# Mutations in a minibinder against a fungal MAPEG family protein

The target was a protein from leotiomyceta fungi belonging to the MAPEG family of small membrane proteins.

Target sequence: MSAVREAGVLGPVVALNIWTFIIEGWMYSKRIPAIEKYKVTIDPTITKEQFANKFPPHIRWIADNYNHLMEQPTQFYAIALAVALLHERRGSSADVAMAWTYVGLRVLHSLVQCSTNKIMRRFLIFVTSSAVLLGMTLNAARLAF

Starting minibinder, 65 residues: SPDDVDEAEMKAYMEAFLSVPEAVATLVANPDDPEKVDAATAQLASSLEDLLELLIEDDEDDANN

The two are predicted to dock like this:
Amino acid sequence: MSAVREAGVLGPVVALNIWTFIIEGWMYSKRIPAIEKYKVTIDPTITKEQFANKFPPHIRWIADNYNHLMEQPTQFYAIALAVALLHERRGSSADVAMAWTYVGLRVLHSLVQCSTNKIMRRFLIFVTSSAVLLGMTLNAARLAF
Amino acid sequence: SPDDVDEAEMKAYMEAFLSVPEAVATLVANPDDPEKVDAATAQLASSLEDLLELLIEDDEDDANN
């Protein structure tokens, strides 16, 4: 039996965390050189938003995507781990399919936000990923209650 | 031109995006039916591929235009 099937919903959990580290690395690879190029003053008295606005848009968008990966996916991590705990087989095939779909949608969201940053496309991907999370939640609720 | 959004392209995006919730609904309604789970899983994979292709084509069109 392949290790991918035995990992169940834990595979997508690890994959999304890896993706998050990739985006973090990308953010720093662009942000650090930009500090000198655009003469960004590092000032502890300003807000995160004020600091971010000192960079050109395409650099800001990468940092925005990193922050988004640290906020919204908390629901995904929680529900995927709940599924793993509720089910010794680490979730059903349906759960695994939805979990990988969520990861795929988050990767697509990153690509849109870090390239063109077109608001309607981000919104559609976000709403679609929320529908996937709802599906995972409904299946878990069926088992938990 | 003010019509930067192709109607056919937007329809393709909406169809690909709606395919995902449709497959999810199948997985929620039929979690123990292997044939329906396999079909919905294939539909999810196809939907992600379609969305990726649409995003790549869109970027190329913007760069060439």
């Amino acid at each position: 039996m392949s290790a991918v099937r035995e990992a169940g919903v834990l595979g997508p959990v690890v994959a999304l965390n890896i993706w998050t580290f990739i985006i973090e690395g990308w953010m720093y690879s662009k942000r650090i050189p930009a500090i000198e190029k655009y003469k960004v003053t590092i000032d502890p008295t300003i807000t995160k938003e004020q600091f971010a606005n000192k960079f050109p848009p395409h650099i800001r968008w990468i940092a925005d995507n990193y922050n988004h990966l640290m906020e919204q996916p908390t629901q995904f991590y929680a529900i995927a781990l709940a599924v793993a705990l509720l089910h010794e087989r680490r979730g059903s095939s349906a759960d695994v399919a939805m979990a990988w779909t969520y990861v795929g949608l988050r990767v697509l969201h990153s690509l849109v936000q870090c390239s063109t940053n077109k608001i309607m496309r981000r919104f559609l991907i976000f709403v679609t990923s929320s529908a996937v999370l709802l599906g995972m939640t409904l299946n878990a609720a069926r088992l938990a209650f | 031109s003010p019509d930067d959004v192709d109607e056919a392209e937007m329809k393709a995006y909406m169809e690909a995006f709606l395919s995902v919730p449709e497959a999810v609904a199948t997985l929620v309604a039929n979690p123990d039916d292997p044939e329906k789970v396999d079909a919905a899983t294939a539909q999810l994979a196809s939907s992600l591929e379609d969305l990726l292709e649409l995003l790549i084509e869109d970027d190329e069109d913007d760069a060439n235009n």

The site was a mostly helical, largely hydrophobic surface running from target S93 to R142, with a basic patch at K118 and R121. Binder helix 1 lay mainly along target residues 121 to 142, and helix 2 along residues 93 to 121.

All structures and effects on binding described here are a structure prediction model's estimates, presumably sensible but never measured. Each candidate was made from, and compared with, the best design so far, called the reference.

## F17S

Binder F17, in helix 1, rested against target L124, I125 and T128. Replacing it with serine strengthened the modelled interaction, and the candidate became the reference. S17 only grazed L124 and T128, while binder M10 gained contact with L124. Removing the bulky ring may have let the helix settle more comfortably.

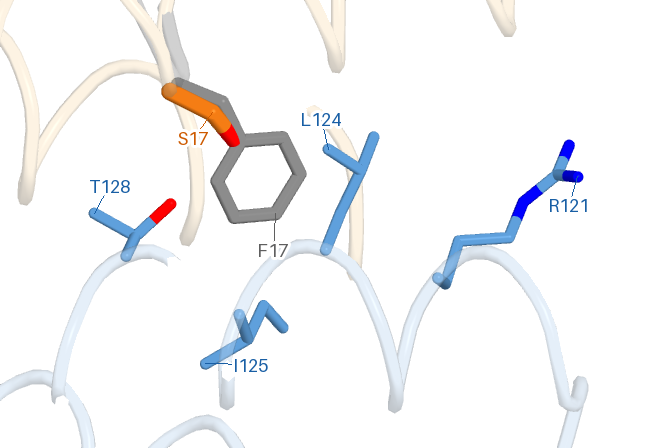
F17S is shown with the old side chain in gray, the new one in orange, and target R121, L124, I125 and T128 in blue. These views use one predicted model apiece and draw its polar contacts as dashes; the text follows the consensus of the predictions, so the two can differ.

## S1Y/D58Q

Binder S1 had no stable partner, whereas D58, in helix 2, formed salt bridges with target K118 and R121. The double mutant was far less likely to bind, by the model, and was set aside. Y1 found no partner either, and Q58 touched both basic residues, hydrogen bonding to R121. Lost charge pairing is the likelier cause, although the mutations were not separated.

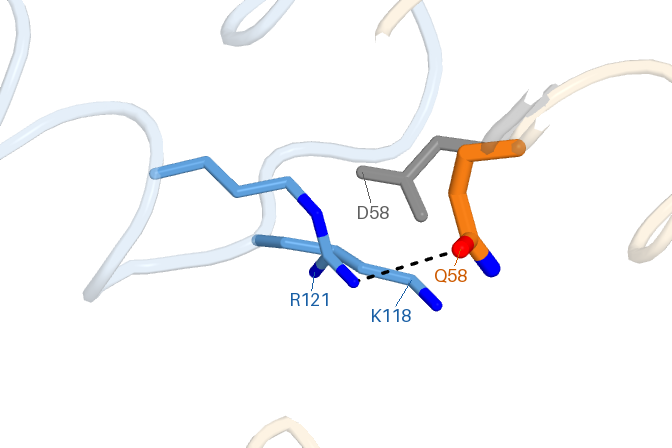
D58Q is shown beside target K118 and R121.

## L27A/L44V

Two binder leucines were shortened: L27, which lay against target A94 and M98, and L44, which met A97 and T101. The predicted interaction became far weaker, so the reference stood. The model could not place this candidate reliably. Trimming both helices probably removed too much hydrophobic surface from one end of the site, but neither mutation can be blamed alone.

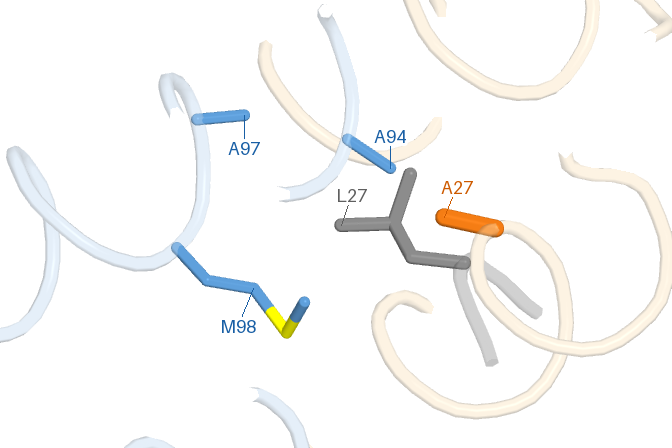
L27A is overlaid on the reference pose, near target A94, A97 and M98.

## V20A

Alanine replaced binder V20, a helix 1 residue in contact with target T128. The modelled interaction weakened, and valine was retained. A20 scarcely reached T128, although binder V24 gained contact with target M98. Valine's two methyl groups apparently filled space that alanine could not.

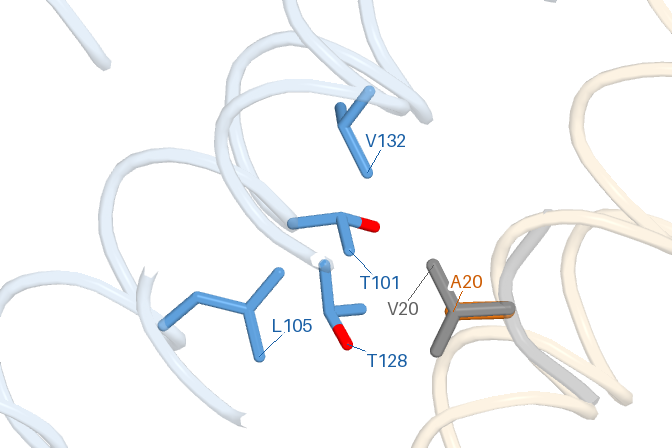
V20A is shown among target T101, L105, T128 and V132.

## L44Q

Binder L44, lying against target A97 and T101, was changed to glutamine. Predicted binding was about the same, and leucine stayed. Q44 remained against T101 and hydrogen bonded to it and to the A97 backbone, while binder D62 lost its salt bridge with target K118. The new bonds may have offset that loss and the cost of burying an amide.

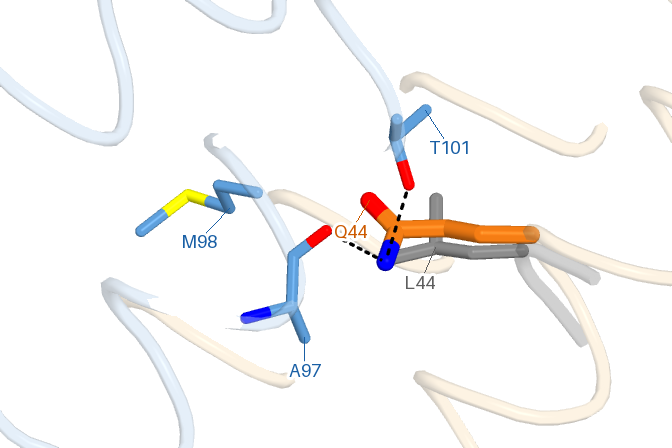
L44Q appears with target A97, M98 and T101.

## T41S

Serine removed a methyl group from binder T41, which sat against target A97 in the reference. The model found binding about as likely as before, and the mutation was not kept. S41 made only glancing contact with A97, suggesting that the methyl contributed little.

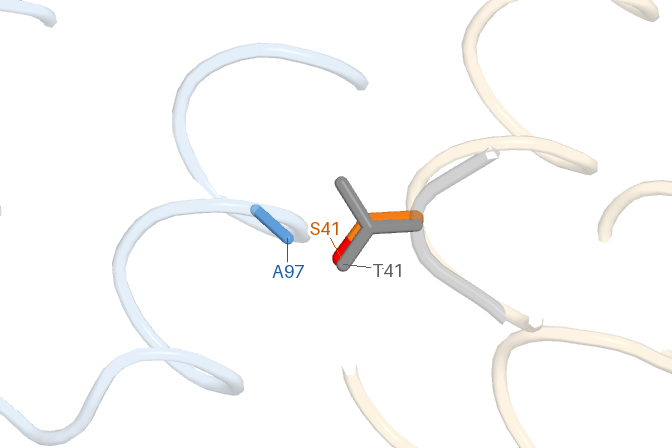
T41S is shown opposite target A97.

## L55I

Binder L55, in helix 2, touched target L111 and V112 and was exchanged for its isomer, isoleucine. This candidate was more likely to bind, by the model, and became the reference. I55 contacted L108 and V112. Since size and hydrophobicity were conserved, branching nearer the backbone presumably fitted this aliphatic patch better.

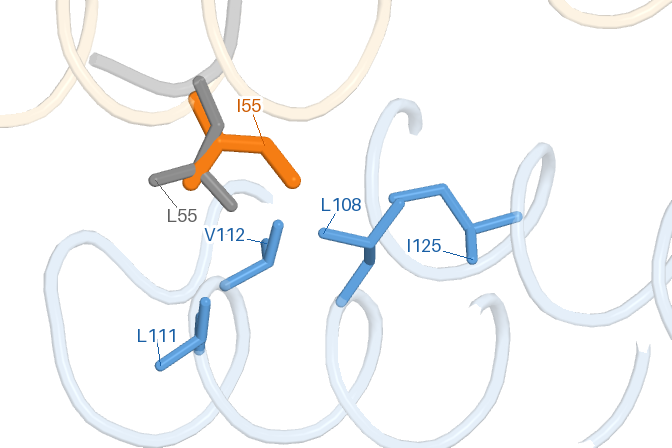
L55I is shown among target L108, L111, V112 and I125.

## M10E/I55L

Glutamate replaced binder M10, which lay on target M120 and L124, while I55, against L108 and V112, reverted to leucine. The modelled interaction was far weaker, and both changes were dropped. E10 only brushed M120, and L55 returned to L111 and V112. Target R121 lost its salt bridge with binder D6 and its packing with D58, and target L124 lost contact with binder S17. Placing a charge on a hydrophobic patch probably compounded the loss of isoleucine.

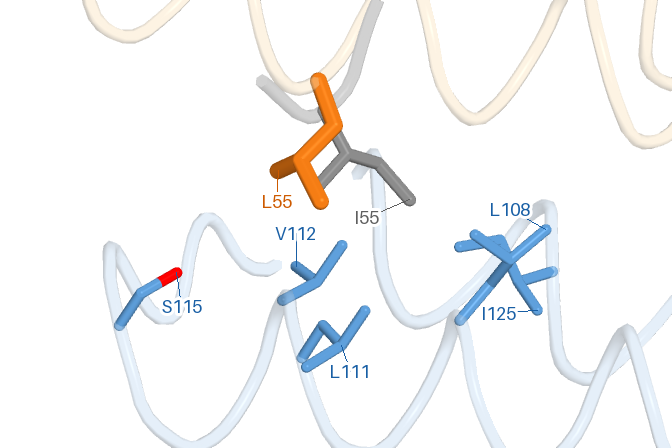
I55L appears with target L108, L111, V112, S115 and I125.

## E9R/D59A

Binder E9 formed a salt bridge with target R121, and D59 lightly touched S115 and T116. Mutating them to arginine and alanine strengthened predicted binding, and both changes were carried forward. R9 now placed a positive charge near R121, and A59 grazed T116. Binder I55 gained target L111, while D58 lost its packing against R121 but remained charge paired. These contacts do not readily explain the gain, and neither mutation was tested alone.

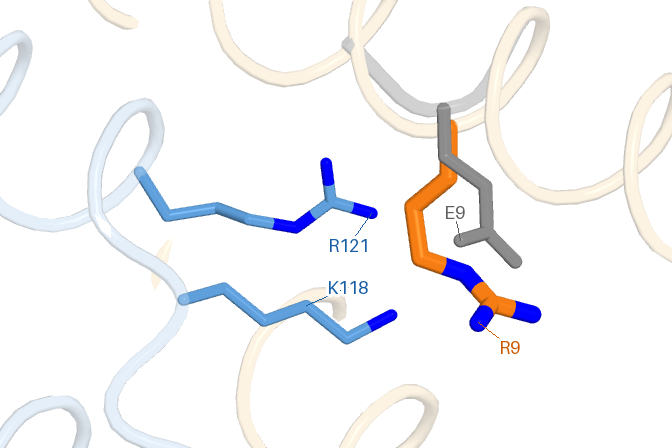
E9R is shown beside target K118 and R121.

## L48I/D58Q

Binder L48 spanned target T101, G104 and L105, while D58 paired with K118 and R121. With isoleucine and glutamine in their places, the model judged binding less likely, and the reference was retained. I48 traded T101 for L108, Q58 touched T116 and K118 without salt bridges, and binder M14 lost target L124. Both candidates containing D58Q thus fared worse, which suggests a role for the charge without isolating it.

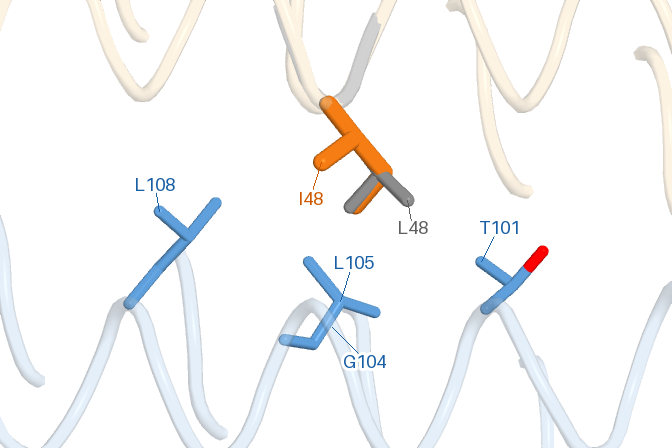
L48I is shown with target T101, G104, L105 and L108.

## M10R

Arginine replaced binder M10, the helix 1 partner of target M120 and L124. Predicted binding weakened sharply, and methionine stayed. No dependable bound arrangement emerged. Together with the candidate containing M10E, this suggests that the patch tolerates neither charge; arginine may also have been repelled by target R121.

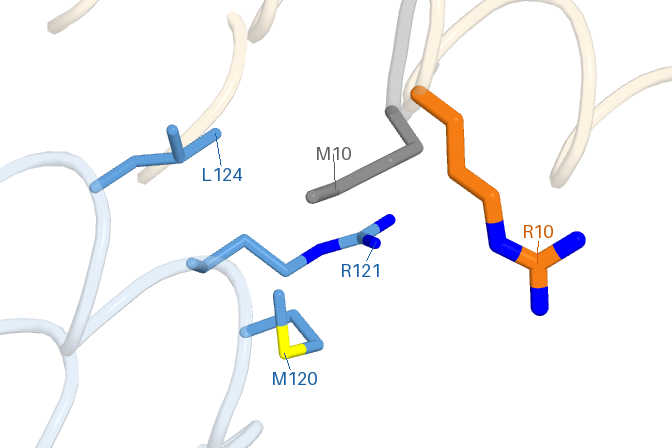
M10R is overlaid on the reference pose, near target M120, R121 and L124.

## M14L/K36V

Binder M14 contacted target L124, whereas K36 had no consistent partner. Substituting leucine and valine left the modelled interaction essentially unchanged, and neither was adopted. L14 still met L124, and V36 stayed out of the interface. Leucine plausibly supplied much the same nonpolar surface as methionine.

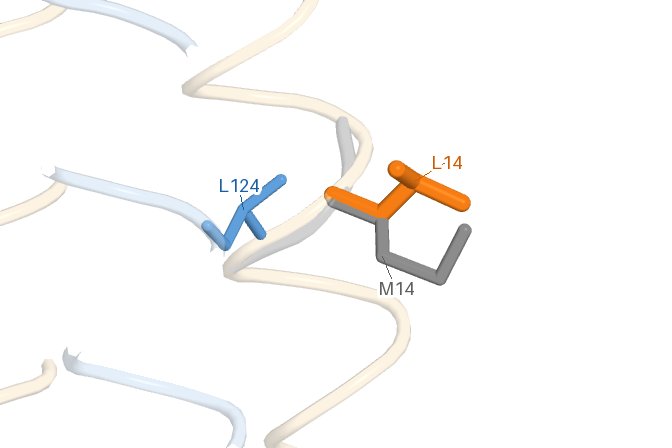
M14L is shown opposite target L124.

## L52A

Binder L52, resting on target L108, was shortened to alanine. The candidate was about as likely to bind, by the model, and the reference stood. A52 hardly reached L108, and binder I55 lost target L111. Binder L51 and I55 also covered L108, which may have made the larger side chain dispensable.

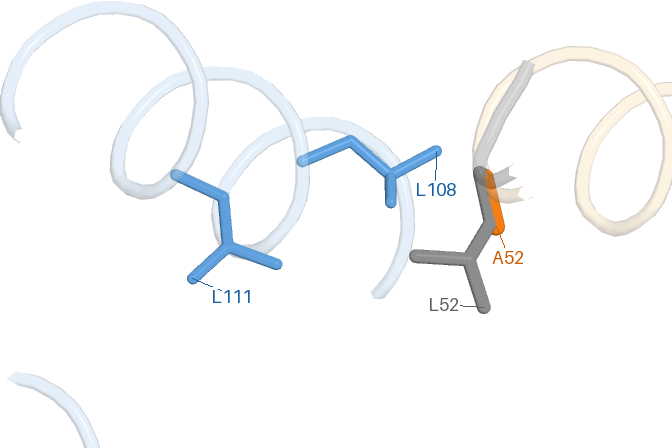
L52A appears with target L108 and L111.

## S17A

Binder S17, in faint contact with target L124 and T128, was changed to alanine. Computed binding held steady, so serine remained. A17 settled against L124. The earlier gain over phenylalanine therefore probably reflected small size more than the hydroxyl group.

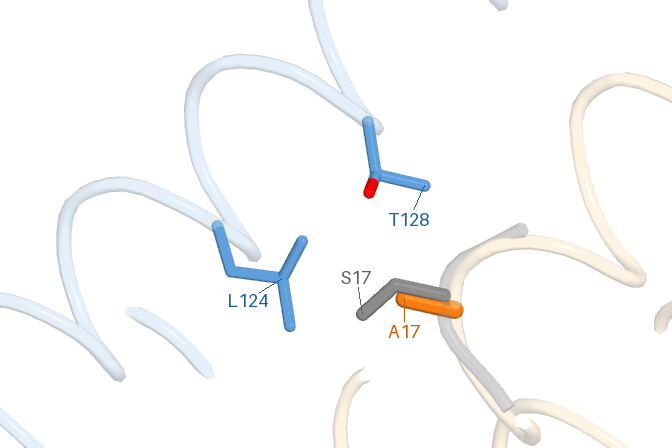
S17A is shown beside target L124 and T128.

## L27N/I55D

Polar residues replaced binder L27, then touching target A94, and I55, which covered L108, L111 and V112. The modelled interaction grew weaker, and the candidate was discarded. N27 reached A94 and M98, but D55 retained only V112. Binder Y13 gained target L124 and I125, and binder V24 gained M98. A carboxylate on the aliphatic patch is a plausible cause, though L27N may have contributed.

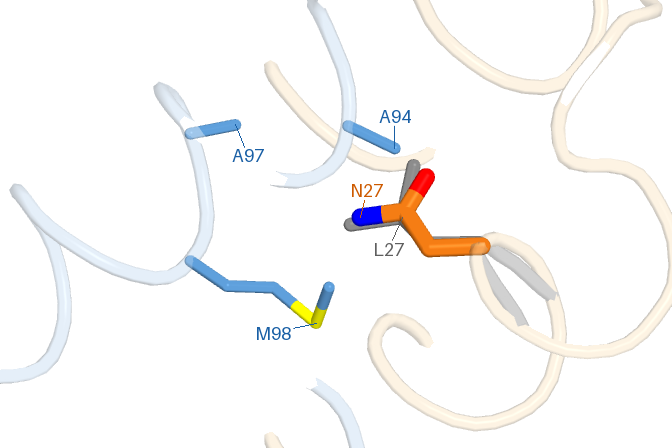
L27N is shown with target A94, A97 and M98.

## P31A

Binder P31, in the loop between the helices, skimmed target A94, N139 and R142. Alanine made no appreciable difference to predicted binding and was not retained. A31 kept the same marginal contacts, so proline's rigidity seemed unnecessary here.

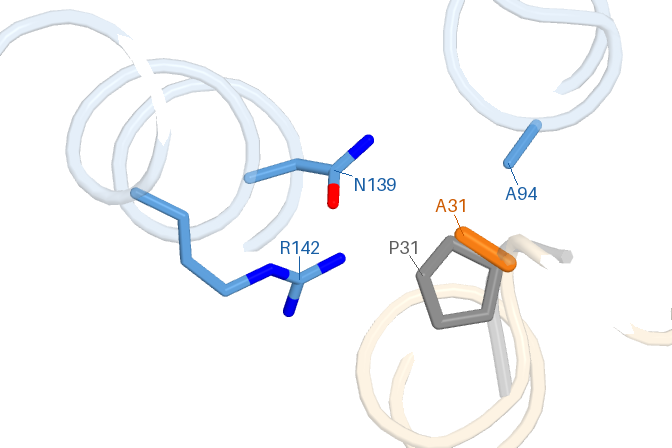
P31A appears near target A94, N139 and R142.

## E9R/F17S/L55I/D59A

The best design overall carried these four mutations. By the model, it was far more likely to bind than the start, and its interface was predicted with confidence.

Final sequence: SPDDVDEARMKAYMEASLSVPEAVATLVANPDDPEKVDAATAQLASSLEDLLELIIEDAEDDANN

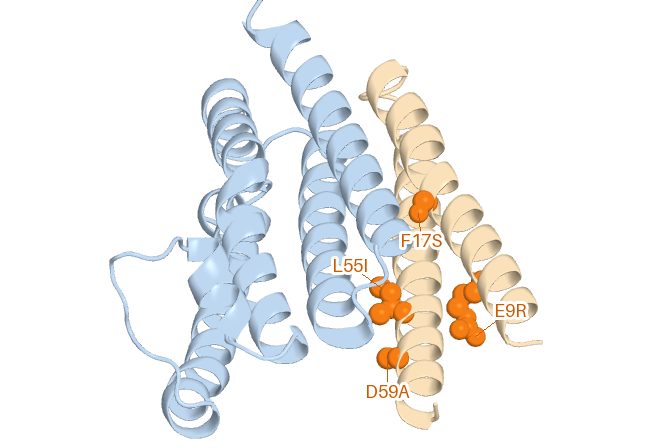
The final complex is shown with the target in pale blue, the binder in pale orange, and the side chains changed by E9R/F17S/L55I/D59A as orange spheres.

The predictions favored two helices presenting a closely fitted, mostly nonpolar face. On binder helix 1, this meant methionine at position 10 against target M120 and L124, a small residue at 17, and valine over alanine at 20 against T128. On helix 2, isoleucine at 55 suited target L108, L111 and V112. Paired mutations gave less certain support for an acid at binder position 58 facing target K118 and R121, for leucine at 48, and for retaining bulk across 27 and 44. Binder D6, Y13, V24, V28, V37, L51 and D62 also lined the interface but were never varied.

Binder positions 14, 31, 36, 41 and 52 tolerated the substitutions tried, and 44 accepted glutamine. The predictions argued against a bulky ring at 17, charge at 10 and probably at 55, and shortening 27 and 44 together.